Client: The target is a PAS domain-containing protein from Alphaproteobacteria, possibly just one domain of it: MMMNLRTPDLWVGMDAELRCEDPALFQLLDYWNDKRGGREMPARADIDPQELRRHLGNLILIDIEHEPTRLRYRLIGTRITGLMGRDSTGKYYDEIYEPELLASIYRSFEWIFANRRPLRTHGEAFYPDRNFYSYETLNLPLSSDGVVIDMVLGGLYFHPRTPPG

The starting design is a minibinder of 85 residues: GLSKALRKAFYDKQKAVIEAHGGEMTAAQLQNVLDEVREENPGEISEEDFEDLEEKLSVAHFSAFNDGEMDKYLPIAEEILAEFA

The two are predicted to dock like this:
Amino acid sequence: MMMNLRTPDLWVGMDAELRCEDPALFQLLDYWNDKRGGREMPARADIDPQELRRHLGNLILIDIEHEPTRLRYRLIGTRITGLMGRDSTGKYYDEIYEPELLASIYRSFEWIFANRRPLRTHGEAFYPDRNFYSYETLNLPLSSDGVVIDMVLGGLYFHPRTPPG
Amino acid sequence: GLSKALRKAFYDKQKAVIEAHGGEMTAAQLQNVLDEVREENPGEISEEDFEDLEEKLSVAHFSAFNDGEMDKYLPIAEEILAEFA
């Protein structure tokens, strides 16, 4: 295997095995599985924010447009806006992310659309508070009609790390 | 419990944000309002009550966004605040 060398902040690791490190992400995955039952995925209407109350600050609602693919922040939890140092609610990903990172993010969402399954992503980066974090996101697809993935419920958890020398 | 004046302050500041932003309020804006009211009224709300209010308003707010029904948020927030009387 030949590895494409990129800076760490331009690479989003994809993990279809869902090897989450944070227990909260396992809880979110279990919740999503409970709500879908025998279907491929739940609808947005199946999601009850009261049942997710302990996670709210770490949740993202992402509106999905197709043909062409566009991703829009519908709602961003306050732990995440605090991490980012800005409130991107209502903005499209293509308005705020550099092209290489955006392409990596699109690759992960295209995988979700093709496979119709949750995906874990992860990475490490410096954030506006000048701290270095590892992060992981569990992206959980939703469909109002069972056919088109029209929303993703994301859980993002992050941990301070010592940056590489 | 929270005084009538404090409950009104929590309500009025949220309403002002929503009116200033075309009928919308983000999660970050809600948190800023809650922190601001507490900071402006030191000693008037216990940590336990503030955390409980935060959670209940955050759930109601998230529900309004998830359902695309932000216009229903303020009436629900008013009912939540009344529970703290």

How does it sit on the target?

Consultant: The structures and outcomes here are all computed, not measured. The binder's third helix makes most of the contact. Its Phe62 rests in a hydrophobic patch formed by target Pro49, Leu56, Leu59, Leu61 and Leu75. Binder Val59 lies against target Pro49, Gln50 and Arg53, and binder Glu55 forms a salt bridge with that arginine. Further along the helix, Phe65 touches target Leu75, and the backbones of Phe65 and Asn66 hydrogen-bond to target Arg74 and Arg44, respectively. From a binder loop, Thr26 hydrogen-bonds to target Asp87 and touches Thr89, while Ala28 in the second helix also meets Asp87.

Client: How does the mutant F62I+N66Y compare with the start?

Consultant: It underperforms in silico. The smaller isoleucine loses target Leu59 and Leu61. Binder Tyr66 reaches Leu61, and its backbone hydrogen bond goes to target Arg74 instead of Arg44. A less well filled patch may be the cost, though either change could be responsible.

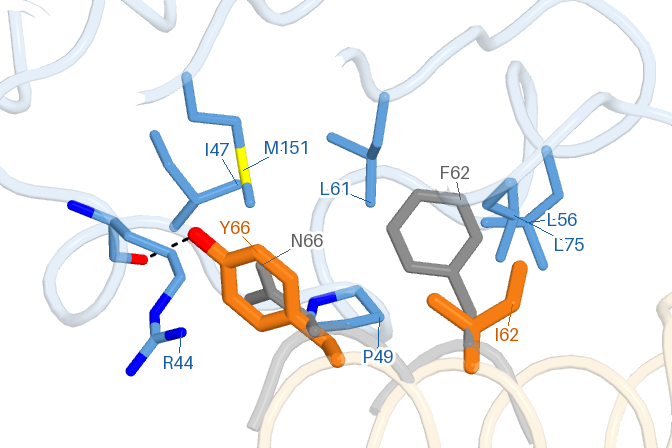
F62I+N66Y near target Arg44, Pro49, Leu61 and Leu75, with old side chains gray, new ones orange and target residues blue. The close-ups each come from a single predicted structure, whose polar contacts are dashed; the text counts only contacts that most of the models share.

Client: What about A27H+F65N?

Consultant: It comes out about level with the start, which remains the running best. In the binder's second helix, Ala27 only grazes the target, whereas histidine lies against target Thr78 and hydrogen-bonds to its backbone. Binder Asn65 keeps the contacts of the phenylalanine, but Ala28 loses target Asp87. Gains and losses may cancel.

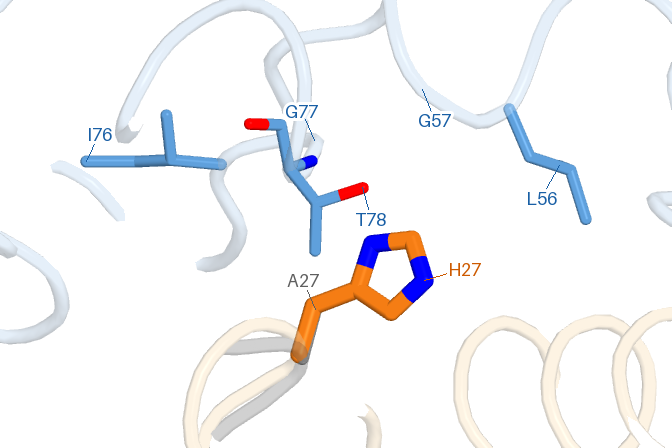
A27H beside target Ile76, Gly77 and Thr78.

Client: And Q31S+F62I?

Consultant: This pair is expected to hurt. Position 31, in the second helix, hardly reaches target Thr78 with either side chain. Isoleucine again gives up target Leu59 and Leu61. Nearby contacts shift too: binder Asp67 gains a salt bridge to target Arg44, while binder Glu55 loses its own.

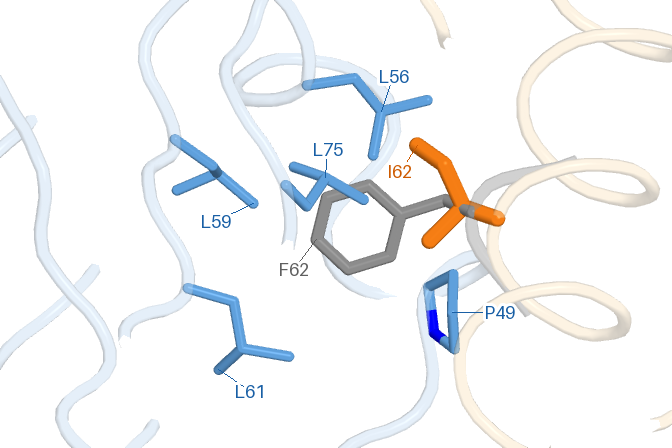
F62I among target Pro49, Leu56, Leu59, Leu61 and Leu75.

Client: What does V59Q do?

Consultant: It underperforms badly in silico, and the binder can no longer be placed reliably. Valine fits against target Pro49, Gln50 and Arg53, so I infer that a longer, polar side chain suits that spot poorly.

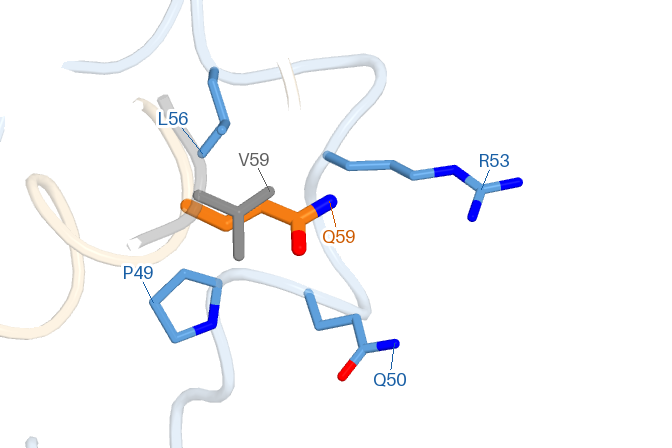
V59Q with target Pro49, Gln50 and Arg53.

Client: How does T26H+E55Y fare?

Consultant: It is expected to hurt a great deal. Histidine preserves the loop's contacts with target Asp87 and Thr89. Tyrosine still touches target Arg53 and adds a hydrogen bond to Gln50, but has no charge for the salt bridge. That loss is a plausible cause, although the two changes are not separated.

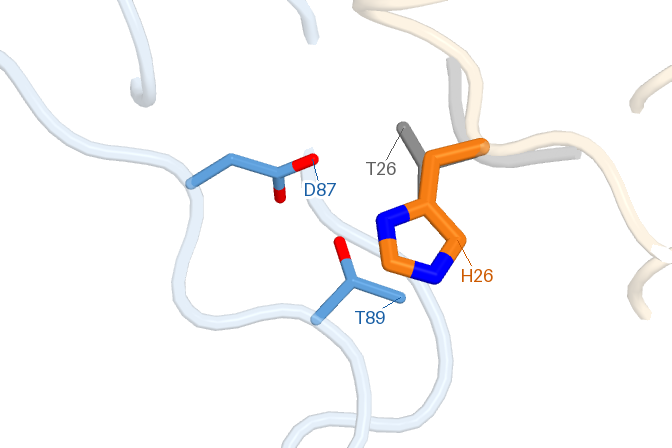
T26H next to target Asp87 and Thr89.

Client: What happens with V59H+F62L?

Consultant: The mutant underperforms by a wide margin in silico. It alters both binder residues that lie against target Pro49, and no trustworthy pose emerges to show which change matters more.

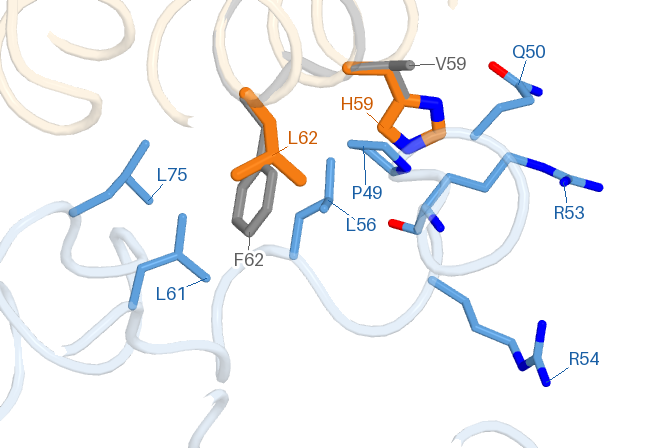
V59H+F62L laid onto the earlier design's pose, near target Pro49, Arg53, Leu56 and Leu75.

Client: And V59Y+N66W?

Consultant: These changes are expected to hurt. Tyrosine hydrogen-bonds to the backbone of target Gln50 but loses valine's contact with Pro49. Tryptophan keeps target Arg44 and spreads over Ile47, Pro49, Leu52 and Leu61, while binder Phe62 trades target Leu61 for Leu52. The large rings may disturb the fit of Phe62 even as they add contacts.

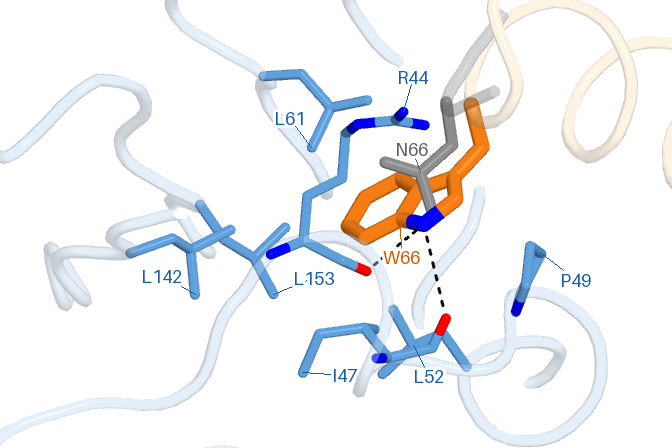
N66W among target Arg44, Ile47, Pro49, Leu52 and Leu61.

Client: What is the prediction for T26N+S63V?

Consultant: It underperforms severely in silico. In the running best, Thr26 hydrogen-bonds to target Asp87, and Ser63 in the third helix just brushes target Pro49. The mutant's placement is too uncertain for contacts to explain the drop.

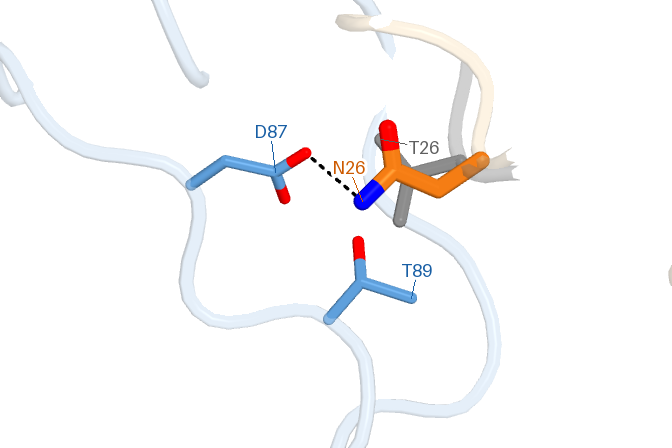
T26N beside target Asp87 and Thr89.

Client: How about A27L+F62Y?

Consultant: That is expected to hurt. Leucine gains contact with target Leu75, while tyrosine keeps most of the hydrophobic patch but loses target Leu59. Burying a hydroxyl among leucines is generally costly, which may outweigh any gain at position 27.

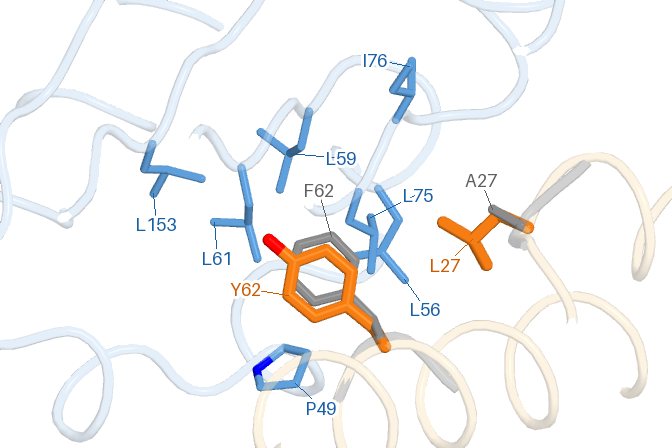
A27L+F62Y with target Leu56, Leu59, Leu61, Leu75 and Ile76.

Client: What does A27T+F65S do?

Consultant: It outperforms the start in silico and becomes the running best, so both changes carry forward. Unlike alanine, threonine settles against target Leu75 and hydrogen-bonds to the backbone of Ile76. Serine retains the backbone bond to target Arg74 and the contact with Leu75, suggesting that the ring is dispensable. Binder Asn66 also gains a hydrogen bond to the backbone of target Arg44. The credit belongs to the pair.

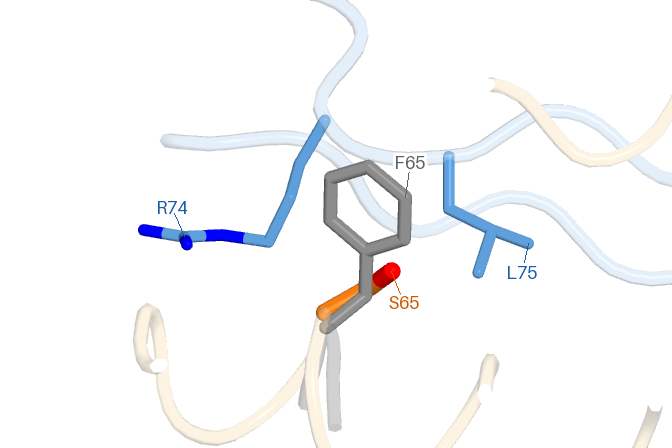
F65S against target Arg74 and Leu75.

Client: On that background, what about E55Q+F62R?

Consultant: It is expected to hurt greatly, and it yields no dependable pose. Glutamine removes the charge that pairs with target Arg53, and arginine brings a charge to the leucine patch. Either could be damaging.

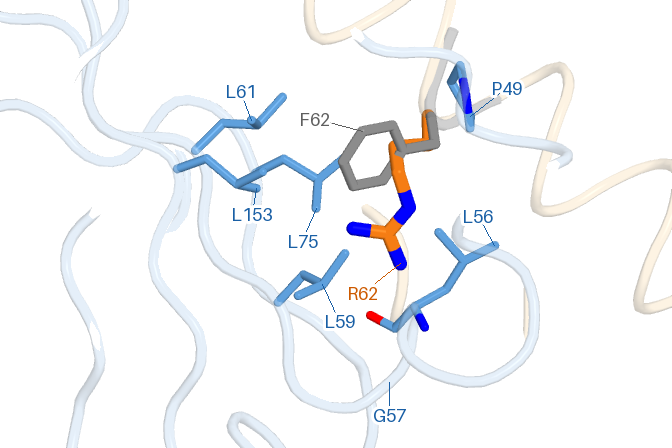
F62R superimposed on the earlier design's pose, among target Pro49, Leu56, Leu59, Leu61 and Leu75.

Client: And T26Y+S65Q?

Consultant: In silico, it underperforms the running best by a long way. Tyrosine keeps target Thr89 but loses Asp87, hydrogen bond included. Glutamine holds serine's contacts and adds a bond to the backbone of target Arg74, so the loop change looks the likelier cause.

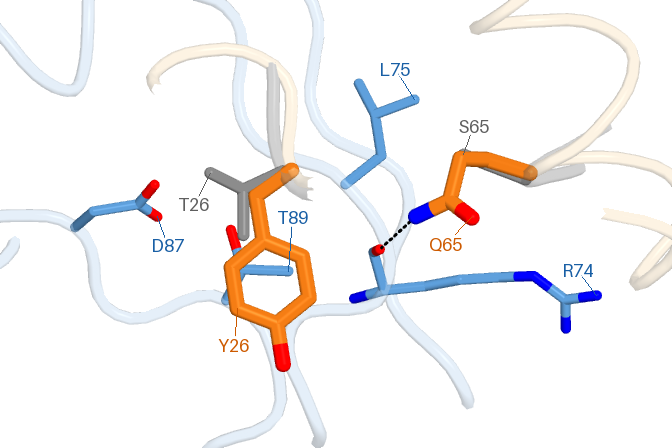
T26Y+S65Q with target Arg74, Leu75, Asp87 and Thr89.

Client: How does A28S+D35E compare?

Consultant: These second-helix changes are expected to hurt. Alanine only skims the target in this comparison, whereas serine hydrogen-bonds to target Thr81 and Asp87, and binder Gln31 gains contact with target Thr78. Position 35 has no consistent contact before or after. The contacts do not explain this result.

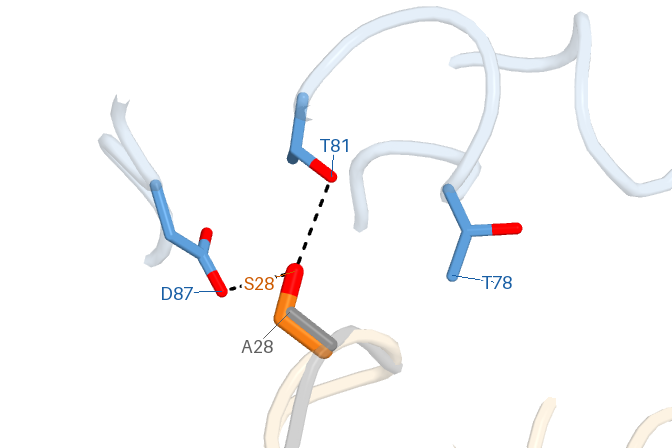
A28S near target Thr78, Thr81 and Asp87.

Client: What about F62E?

Consultant: It underperforms heavily in silico, leaving the binder's position uncertain. A carboxylate replaces the ring that covers target Pro49 and the leucines, and stripping water from a charge in such a nonpolar place is probably too expensive.

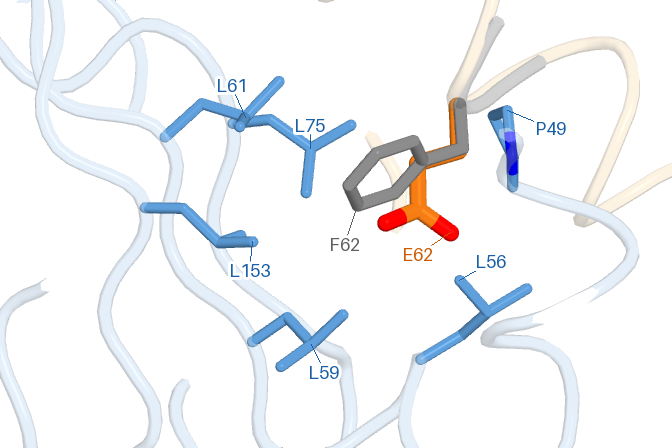
F62E laid onto the earlier design's pose, facing target Pro49, Leu56, Leu59, Leu61 and Leu75.

Client: What happens with S65V+D67Y?

Consultant: The pair is expected to help, and both changes join the running best. Valine keeps serine's contacts and also leans against target Arg74. At position 67 in the third helix, aspartate scarcely reaches target Arg44, whereas tyrosine lies on target Ala45 and hydrogen-bonds to the backbone of Ile47. Both may bury more surface, but their shares are unknown.

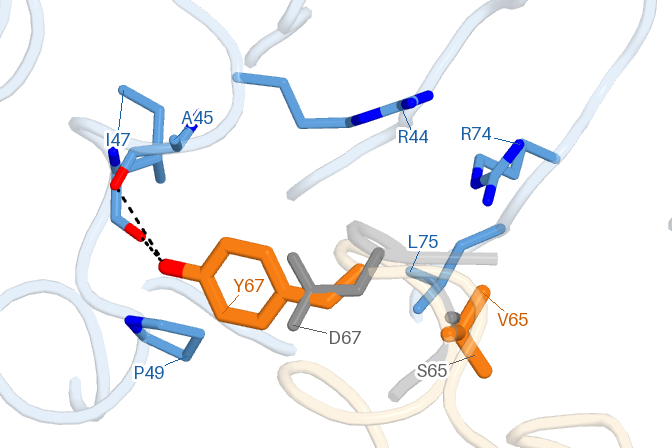
S65V+D67Y beside target Arg44, Ala45, Ile47, Arg74 and Leu75.

Client: And Y67F?

Consultant: It outperforms the running best in silico and takes its place. Without the hydroxyl, the bond to target Ile47 goes, but the ring now rests on target Arg44 as well as Ala45. Binder Val59 also loses touch with target Arg53. Since this is a single change, it suggests that ring packing is worth more here than that hydrogen bond.

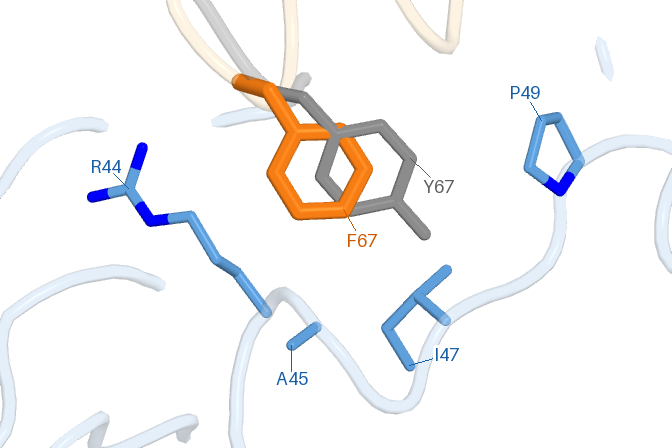
Y67F with target Arg44, Ala45 and Ile47.

Client: What does F62L do by itself?

Consultant: It is expected to hurt. Leucine keeps target Pro49, Leu56 and Leu75 and picks up Leu52, but loses Leu59 and Leu61. Binder Val59 and Ser63 gain contacts with target Arg53 and Pro49, respectively, while binder Asn66 loses its bond to the backbone of target Arg44. Being hydrophobic seems insufficient without the ring's reach.

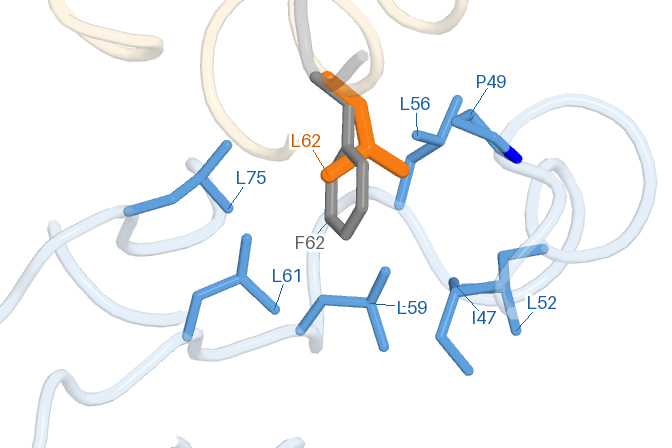
F62L among target Pro49, Leu52, Leu56, Leu59, Leu61 and Leu75.

Client: How does A28G+F62L fare?

Consultant: It also underperforms in silico. Leucine shifts the contacts as it does alone. Glycine largely loses alanine's contact with target Asp87, and binder Gln31 gains a hydrogen bond to target Thr78. F62L could account for the outcome, so the effect of glycine is unclear.

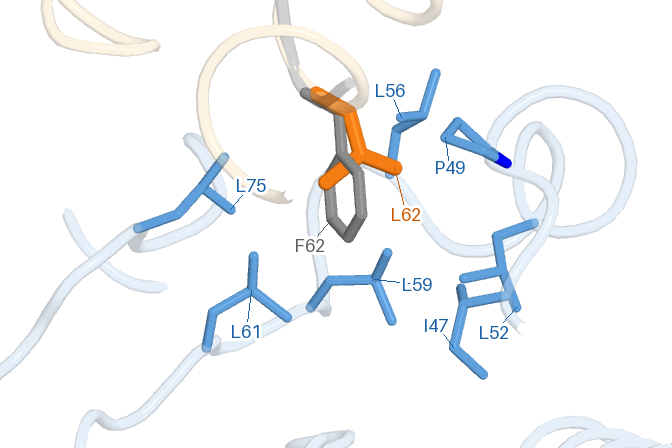
F62L in this mutant, near target Pro49, Leu52, Leu56, Leu59, Leu61 and Leu75.

Client: Which design ranks highest overall?

Consultant: The one carrying A27T+F65V+D67F relative to the start. It far outperforms the start in silico, and its interface is predicted with confidence. Its sequence is: GLSKALRKAFYDKQKAVIEAHGGEMTTAQLQNVLDEVREENPGEISEEDFEDLEEKLSVAHFSAVNFGEMDKYLPIAEEILAEFA

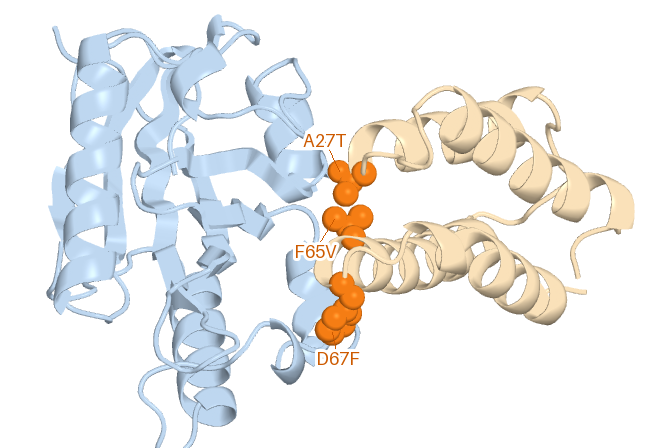
The whole final complex, with the target pale blue, the binder pale orange and the side chains of A27T+F65V+D67F as orange spheres.

Client: So what does this target want from a binder?

Consultant: The predictions favor phenylalanine at binder position 62, spanning target Pro49, Leu56, Leu59, Leu61 and Leu75. Every mutant that replaces it underperforms, and as single changes, leucine is expected to hurt and glutamate to hurt greatly. Beside it, they favor a compact valine at 59 against target Pro49 and Gln50, and a glutamate at 55 paired with target Arg53, though the evidence for 55 comes only from double changes.

Further along that helix, they favor a plain aromatic ring at 67 over target Arg44 and Ala45, with binder Asn66 hydrogen-bonding to target Arg44 and Arg74. Position 65 bonds to target Arg74 through its backbone and seems to tolerate several side chains, with valine in the best design. On the loop and second helix, the favored arrangement has threonines at 26 and 27, bonded to target Asp87 and the Ile76 backbone, followed by a small alanine at 28, again judging from paired changes.

The predictions argue against charged or smaller side chains at 62, longer or bulkier ones at 59, and giving up the bonds to target Asp87 and Arg53. Extra hydrogen bonds alone are a poor guide, since several mutants gain them and still underperform in silico.